The target is a BFN domain-containing protein from Thermoprotei, and its sequence here may cover just one domain: MVVRVKVRLVNERKGISRTIIALVEGGAESPVPVVMVSSEDAKALGLDLSRDFELIEVELALGRTCELVSRSRFKVELLDGDDNVLSNTRAYLIVSANLNEPLMTDTTIDELGIQVISFRRGLWRHVNDPSDFIRRSAFPFAS

The binding site spans strands and neighboring loops, with nonpolar side chains set among charged ones. The starting design is an 88-residue minibinder: DEEFERDRREIYRLIEELREVVREIRENGSSPELQRRLREIVRKLKELARKYPDRLDVGDMTSSDEGSGEITFIFVKFEQRLVWLIIR

Here is the predicted structure of the unmutated complex.
């Protein structure tokens, strides 16, 4: 069991949003907030991979590679089970061909105020929650 | 306006200086003096980013293995330039 959270990506310019279930996994570092998404998620957000992204060299665990990084930040809203907004940040999007599920970098997790209580149990809380409040991992939607 | 054009030229100068320092670190290894220069460049860019939040975006990360001292990633976005500099 891992921690997953419901996140709404917002393209404010076009008025389009896309809700995803994103993995909360430590160790994905970035100098600014980043959400890694599929090409389908980016397209559903009304983005053009050639026009709205730039191919840049990034360093990953296996070495340097080229990834598509969005030219601007997008609003990222952390949602509860009832789709109320708990917090938000603004993050760049990275589109990766080998992505199994959406992923947030450590900086994004921190800015959204997500605190993992137990990866094994899928338990987490928000920094603004009462200290004894516990939230459960979201389940990936079957498409 | 004239103030933005002066600051715009400074932003581009700082970006070029940043690239130069990172190149030197990659070629010759890091040093306390090169890291001090990186921190000063990033500090200046962040001050300008606060003045122009819609135009300039700056981020950095430091290594936890060496305390809070050494910058390992730098991100700068200004106008059409997107710069992602990996130092480690």

The binder meets the site mainly through three strands, which face target residues including Glu29 to Val32 in a loop and Ile56, Val58 and Tyr92 in strands. All structures and effects on binding are computed rather than measured, resting on a model's assessment of the predicted interface. Each trial is compared with the reference, the best design up to that point.

If the binder takes aspartate in place of Lys77, in its second strand, the complex is predicted to form far less readily. The lysine donates a hydrogen bond to the backbone of target Arg71, whereas the variant cannot be placed reliably on the target. Aspartate is shorter, negatively charged and unable to donate that bond, which may account for the loss.

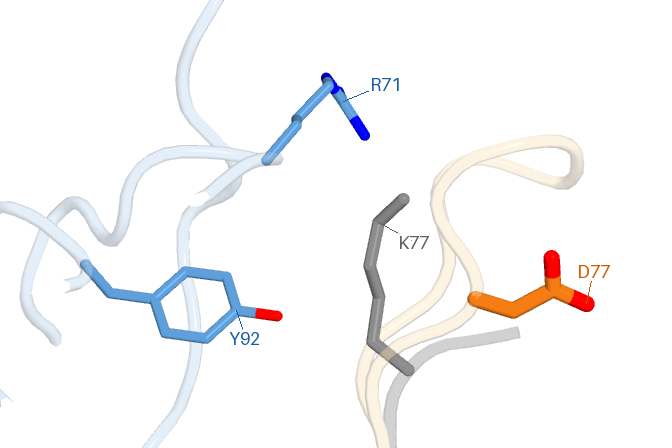
Aspartate (orange) in place of binder Lys77 (gray), laid onto the earlier design's pose, with target Arg71 and Tyr92 (blue). In every panel, a dashed line is a polar contact in that particular model; the description keeps to bonds found in a majority of the models.

With methionine in place of Leu82, in the third strand, the binder is predicted to bind more strongly. Leucine contacts target Ile56, and methionine keeps that contact while also reaching Val69, Arg71 and Tyr92 of the target. Its longer, unbranched side chain appears to cover this patch more fully. The variant becomes the reference.

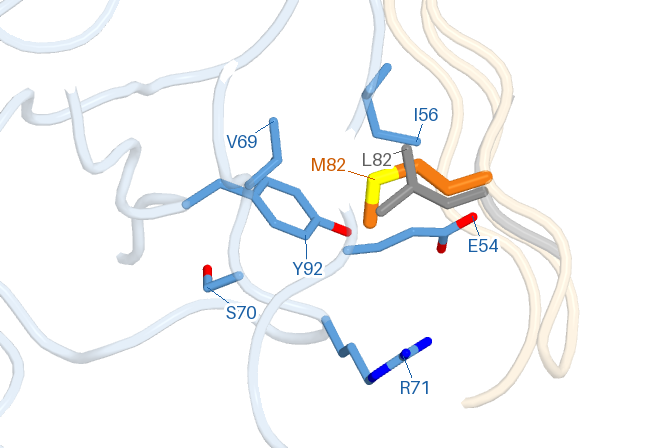
Methionine in place of binder Leu82, with target Ile56, Val69, Arg71 and Tyr92.

The next trial puts glutamate in place of Asp57, in the binder's first strand. The computed verdict is a loss. Either acid forms a salt bridge with target Arg73 and both hydrogen-bonds to and rests against target Tyr92. Binder Trp84 even gains a contact with target Val69, so the contacts do not explain the result.

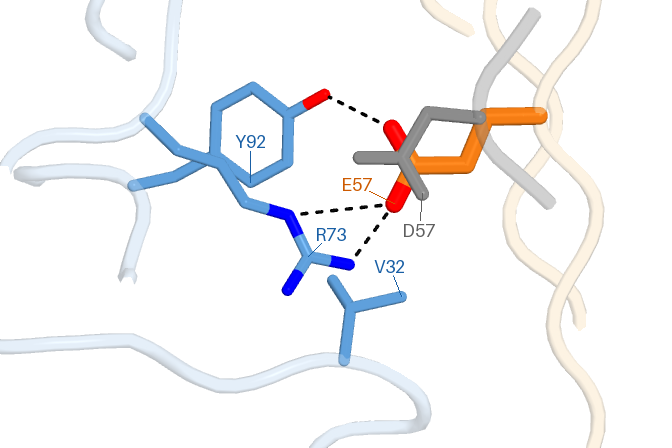
Glutamate in place of binder Asp57, with target Val32, Arg73 and Tyr92.

If the binder carries valine in place of Phe75, in the second strand, and glutamate in place of Gln80, in a loop, the complex is expected to form far less readily. In the reference, the phenyl ring lies against target Pro31, Val32 and Tyr92, while the glutamine only grazes target Glu54. The variant has no dependable modelled position. Valine may be too small to replace the ring, and glutamate may repel target Glu54, but the trial does not separate these effects.

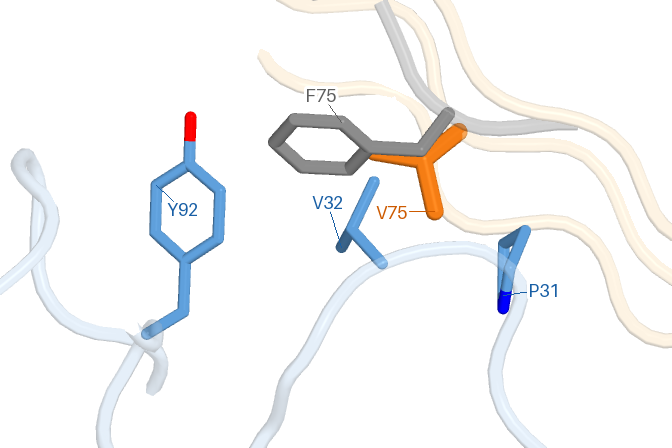
Valine in place of binder Phe75, with target Pro31, Val32 and Tyr92.

With isoleucine in place of Met61, in the first strand, the binder is predicted to bind about as strongly as before. Both side chains rest on target Glu29, Ser30 and Pro31, suggesting that this loop accepts either nonpolar shape. The substitution is not carried forward.

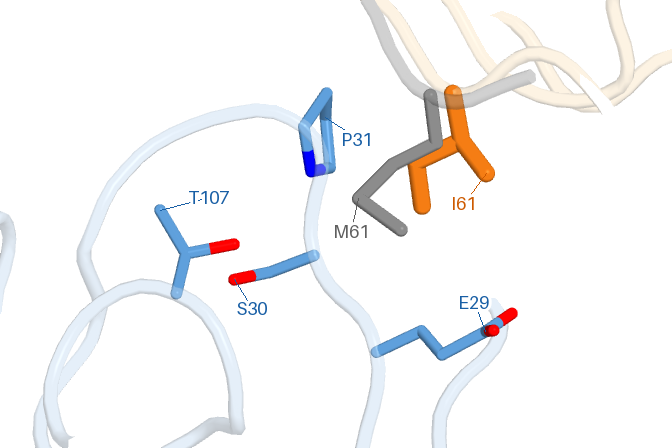
Isoleucine in place of binder Met61, with target Glu29, Ser30 and Pro31.

For glutamate in place of the same Met61, the computed verdict is a loss. Methionine's packing along the target loop gives way to glancing contact with target Ser30, Pro31 and Thr107. An acid is probably ill suited to a position beside target Glu29, which carries the same charge.

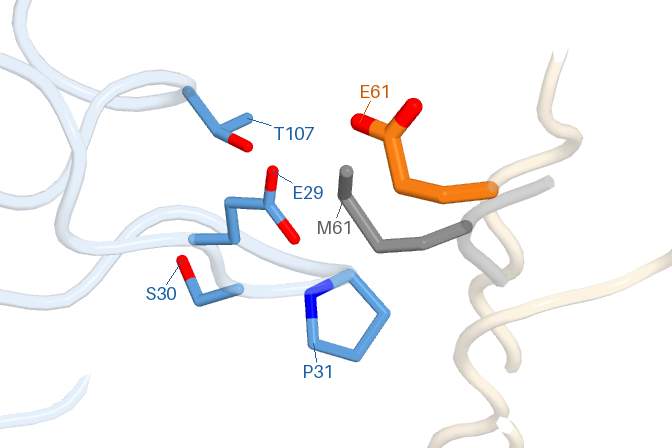
Glutamate in place of binder Met61, with target Glu29, Ser30, Pro31 and Thr107.

If the binder takes leucine in place of Phe73, in the second strand, the complex is predicted to form more readily. Both residues sit against target Pro31, so this contact does not require an aromatic ring. Leucine may fit the space more comfortably, although the unchanged contact offers no clear reason for the gain. This variant, which also carries Met82, becomes the reference.

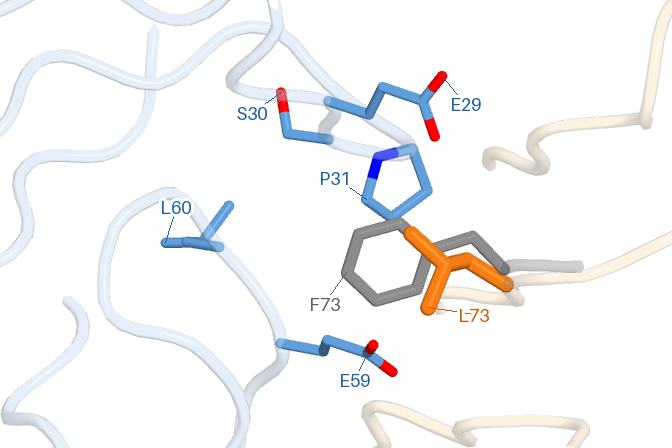
Leucine in place of binder Phe73, with target Glu29, Pro31, Glu59 and Leu60.

With arginine in place of Met61, the binder is expected to bind about as strongly as before. Arginine stays against target Glu29 and adds a salt bridge to target Asp106, but both this position and binder Trp84 lose their packing against target Ser30. The new charge pair may simply offset the lost contacts. The reference keeps methionine.

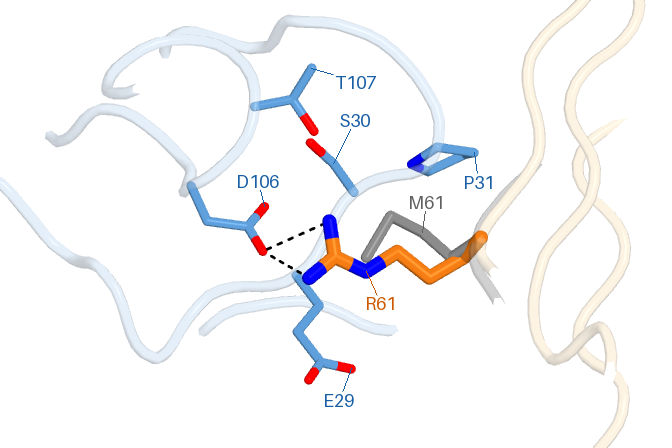
Arginine in place of binder Met61, with target Glu29, Ser30 and Asp106.

Another trial puts glutamine in place of both Gly59 and Met61, in the binder's first strand. The computed verdict is a large loss. The glycine lies just within reach of target Pro31 and Val32, and the methionine meets target Glu29 and Ser30. No trustworthy arrangement of the complex emerges after the substitutions. A side chain at binder position 59 could crowd the target loop, though neither change is tested alone.

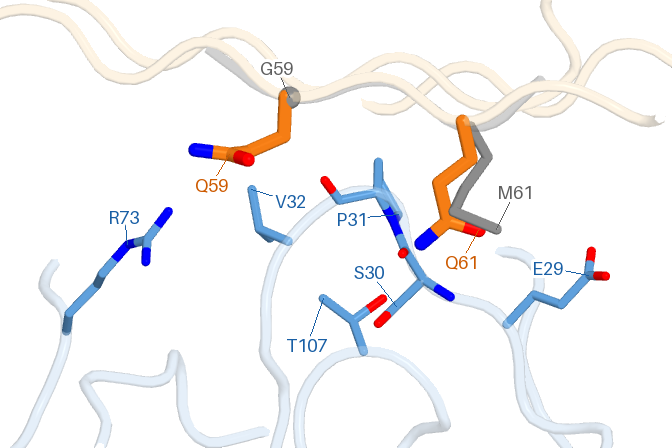
Glutamine in place of binder Gly59 and Met61, laid onto the earlier design's pose, with target Glu29, Ser30, Pro31 and Val32.

If the binder takes asparagine in place of the loop residue Gln80, the complex is predicted to form about as readily. Glutamine brushes target Glu54 and Arg71, and the shorter amide brushes only Glu54. Such marginal contacts seem to contribute little, and the reference is unchanged.

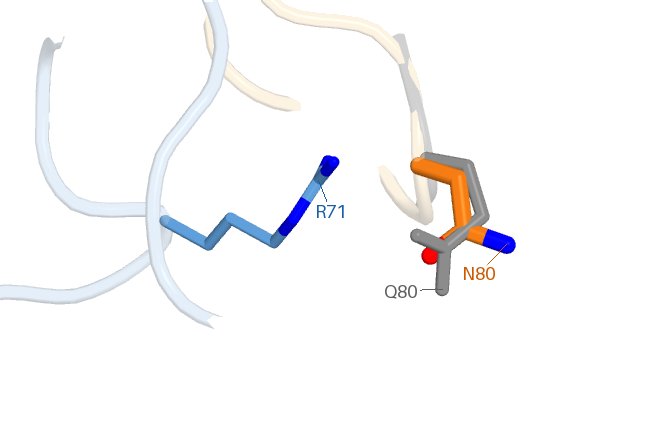
Asparagine in place of binder Gln80, with target Arg71.

With methionine in place of Gly59, the binder is predicted to bind far more weakly. Whereas glycine lightly touches target Pro31 and Val32, the variant cannot be positioned with confidence. Together with the earlier glutamine pair, this suggests that the absence of a side chain lets the first strand approach the target loop. A residue with little contact can still have little room to grow.

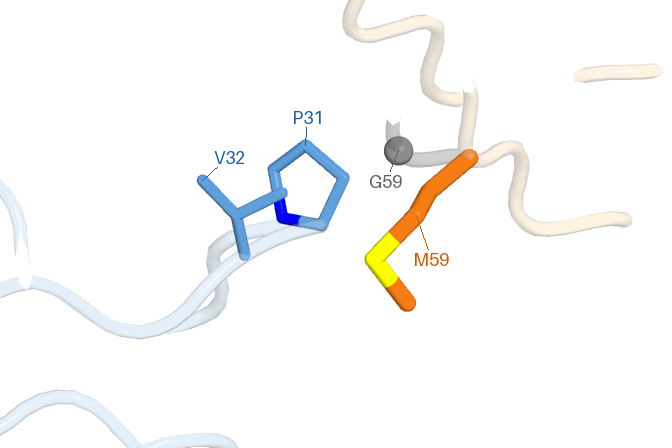
Methionine in place of binder Gly59, with target Pro31 and Val32.

For arginine in place of Met82, in the binder's third strand, the computed verdict is a large loss. Arginine forms a salt bridge with target Glu54, but gives up methionine's contacts with target Ile56 and Val69 and sets a positive charge against target Arg71. Elsewhere, binder Asp57 and Trp84 lose packing against target Tyr92 and Ile94, respectively, while binder Lys77 gains contact with target Tyr92 and binder Arg88 pairs with target Glu29. Lost nonpolar contact and charge repulsion probably outweigh the new salt bridges.

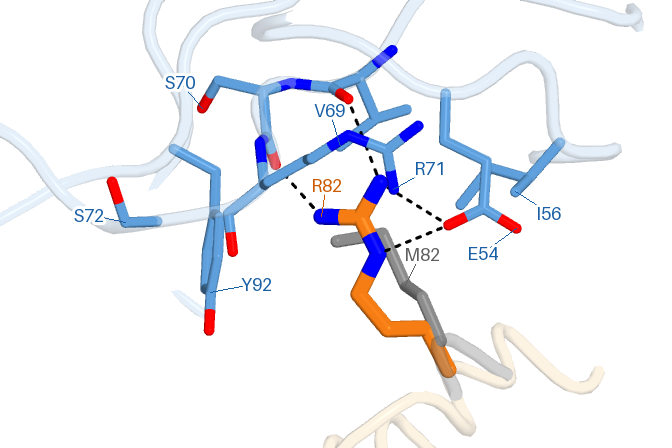
Arginine in place of binder Met82, with target Glu54, Ile56, Val69 and Arg71.

If the binder carries arginine in place of Met61 and leucine in place of Trp84, in the third strand, the complex is expected to form less readily. Tryptophan spans target Ser30, Pro31, Val34, Ile56, Val58, Leu60 and Ile94, of which leucine retains only Val58. The arginine lies against target Glu29 and Pro31 and forms salt bridges with target Glu29 and Asp106. Binder Met82 also trades target Arg71 for Glu54, and binder Lys77 gains contact with target Tyr92. Because the arginine alone is neutral on this reference, removal of the large ring is the likelier cause.

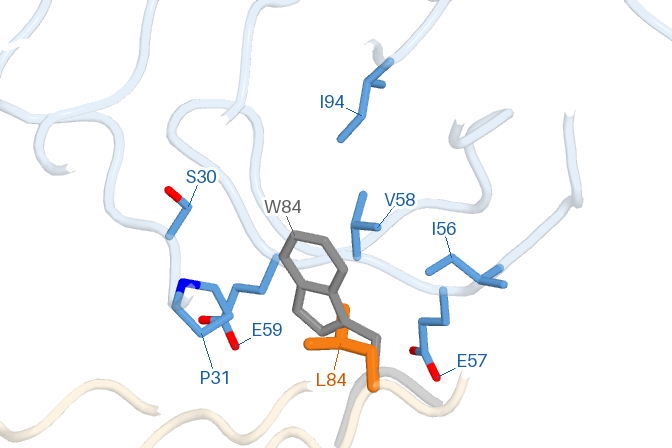
Leucine in place of binder Trp84, with target Ser30, Pro31, Ile56, Val58 and Ile94.

With serine in place of Met61 and methionine in place of Leu73, the binder is predicted to bind more strongly. Serine exchanges packing against target Glu29 and Ser30 for a hydrogen bond to the Ser30 backbone. The new methionine keeps the contact with target Pro31 and extends to target Glu59, while binder Trp84 loses its contact with target Ser30. The gain could come from the hydrogen bond, the longer reach or both. The two substitutions pass together into the new reference.

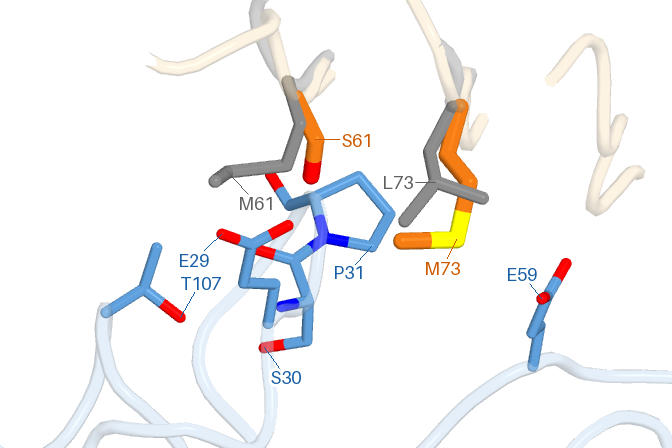
Serine in place of binder Met61 and methionine in place of binder Leu73, with target Glu29, Ser30, Pro31 and Glu59.

The next trial puts leucine in place of binder Trp84 on its own. The computed verdict is a large loss. Leucine keeps target Pro31 and Val58 but no longer reaches target Val34, Ile56, Leu60 or Ile94. Binder Ile86 also loses target Glu57 and Arg64, although binder Met73 picks up target Ser30. The broad indole ring appears to fill a hydrophobic surface that leucine cannot cover, and it may help seat the rest of the strand.

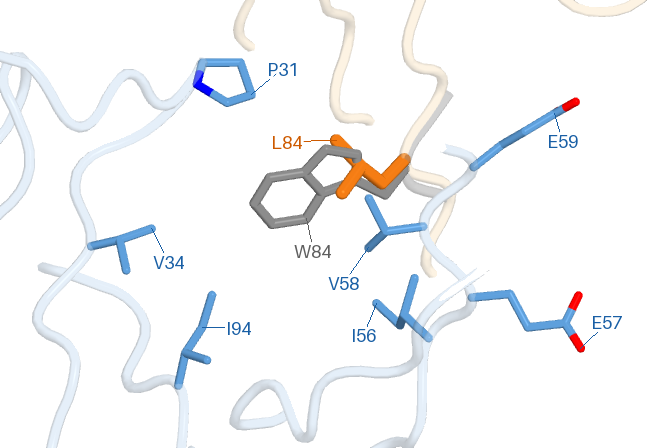
Leucine in place of binder Trp84, with target Pro31, Val34, Ile56, Val58 and Ile94.

If the binder carries tyrosine in place of both Phe75 and the terminal loop residue Arg88, the complex is predicted to form far less readily. In the reference, the phenylalanine covers target Pro31, Val32 and Tyr92, and the arginine forms a salt bridge with target Glu59. The variant's placement is uncertain. A hydroxyl in a nonpolar patch and the removal of a charge pair are both plausible costs, and neither is isolated.

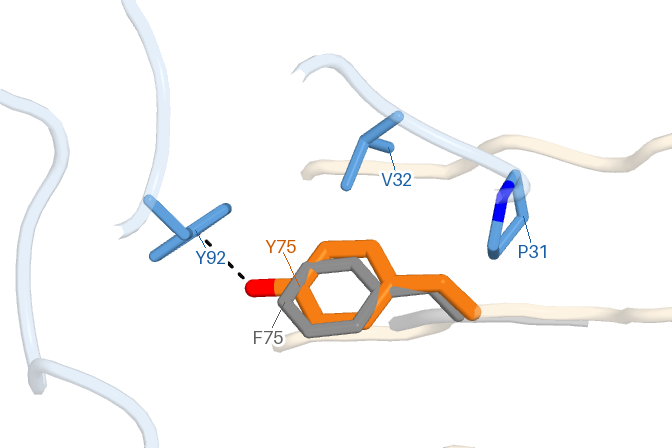
Tyrosine in place of binder Phe75, with target Pro31, Val32 and Tyr92.

With arginine in place of Lys44, in the second helix, the binder is expected to bind about as strongly as before. Neither residue makes a consistent contact with the target, and the positive charge is conserved, which probably explains the lack of effect. The substitution is not kept.

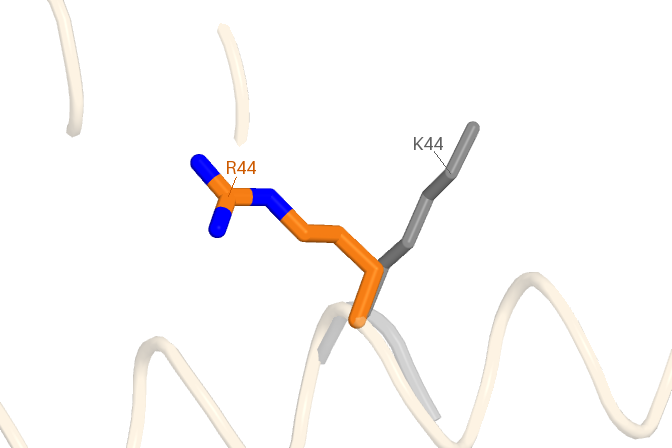
Arginine in place of binder Lys44, with no target residue close enough to be drawn.

The best design overall carries serine in place of Met61, methionine in place of Phe73 and methionine in place of Leu82. It ranks far above the starting design in predicted binding, and its interface is modelled with confidence. Its sequence is: DEEFERDRREIYRLIEELREVVREIRENGSSPELQRRLREIVRKLKELARKYPDRLDVGDSTSSDEGSGEITMIFVKFEQRMVWLIIR

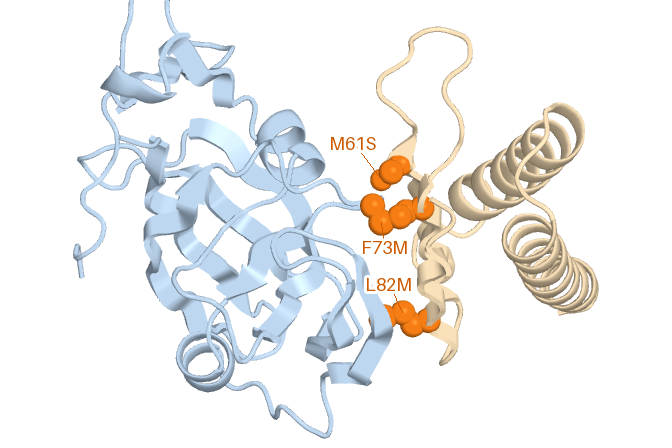
The whole final complex, with the target in pale blue, the binder in pale orange and the side chains that differ from the start as orange spheres.

Against this target, the predictions favor a nonpolar face on the binder's second and third strands. Tryptophan at position 84 covers the hydrophobic surface around target Ile56, Val58 and Ile94, and phenylalanine at 75 meets target Pro31, Val32 and Tyr92, although it is only ever changed alongside another residue. Methionine suits position 82, and leucine is preferred to phenylalanine at 73, with methionine there doing better still when paired with serine at 61. Binder Ile86, which is never varied, extends this face along target Glu57 to Glu59.

Around that face, the favored polar residues are lysine at 77, bonding to the backbone of target Arg71, and aspartate rather than glutamate at 57, engaging target Arg73 and Tyr92. In the best model, binder Ser61 and the backbone of binder Asp60 also hydrogen-bond to the target backbone at Ser30 and Pro31, respectively, and binder Arg88 pairs with target Glu59. Binder positions 44 and 80 tolerate conservative changes. The predictions disfavor a bulky side chain in place of Gly59, an acid at 61 or 77, shrinking Trp84 to leucine, and arginine at 82, where a new salt bridge does not appear to repay the loss of hydrophobic contact.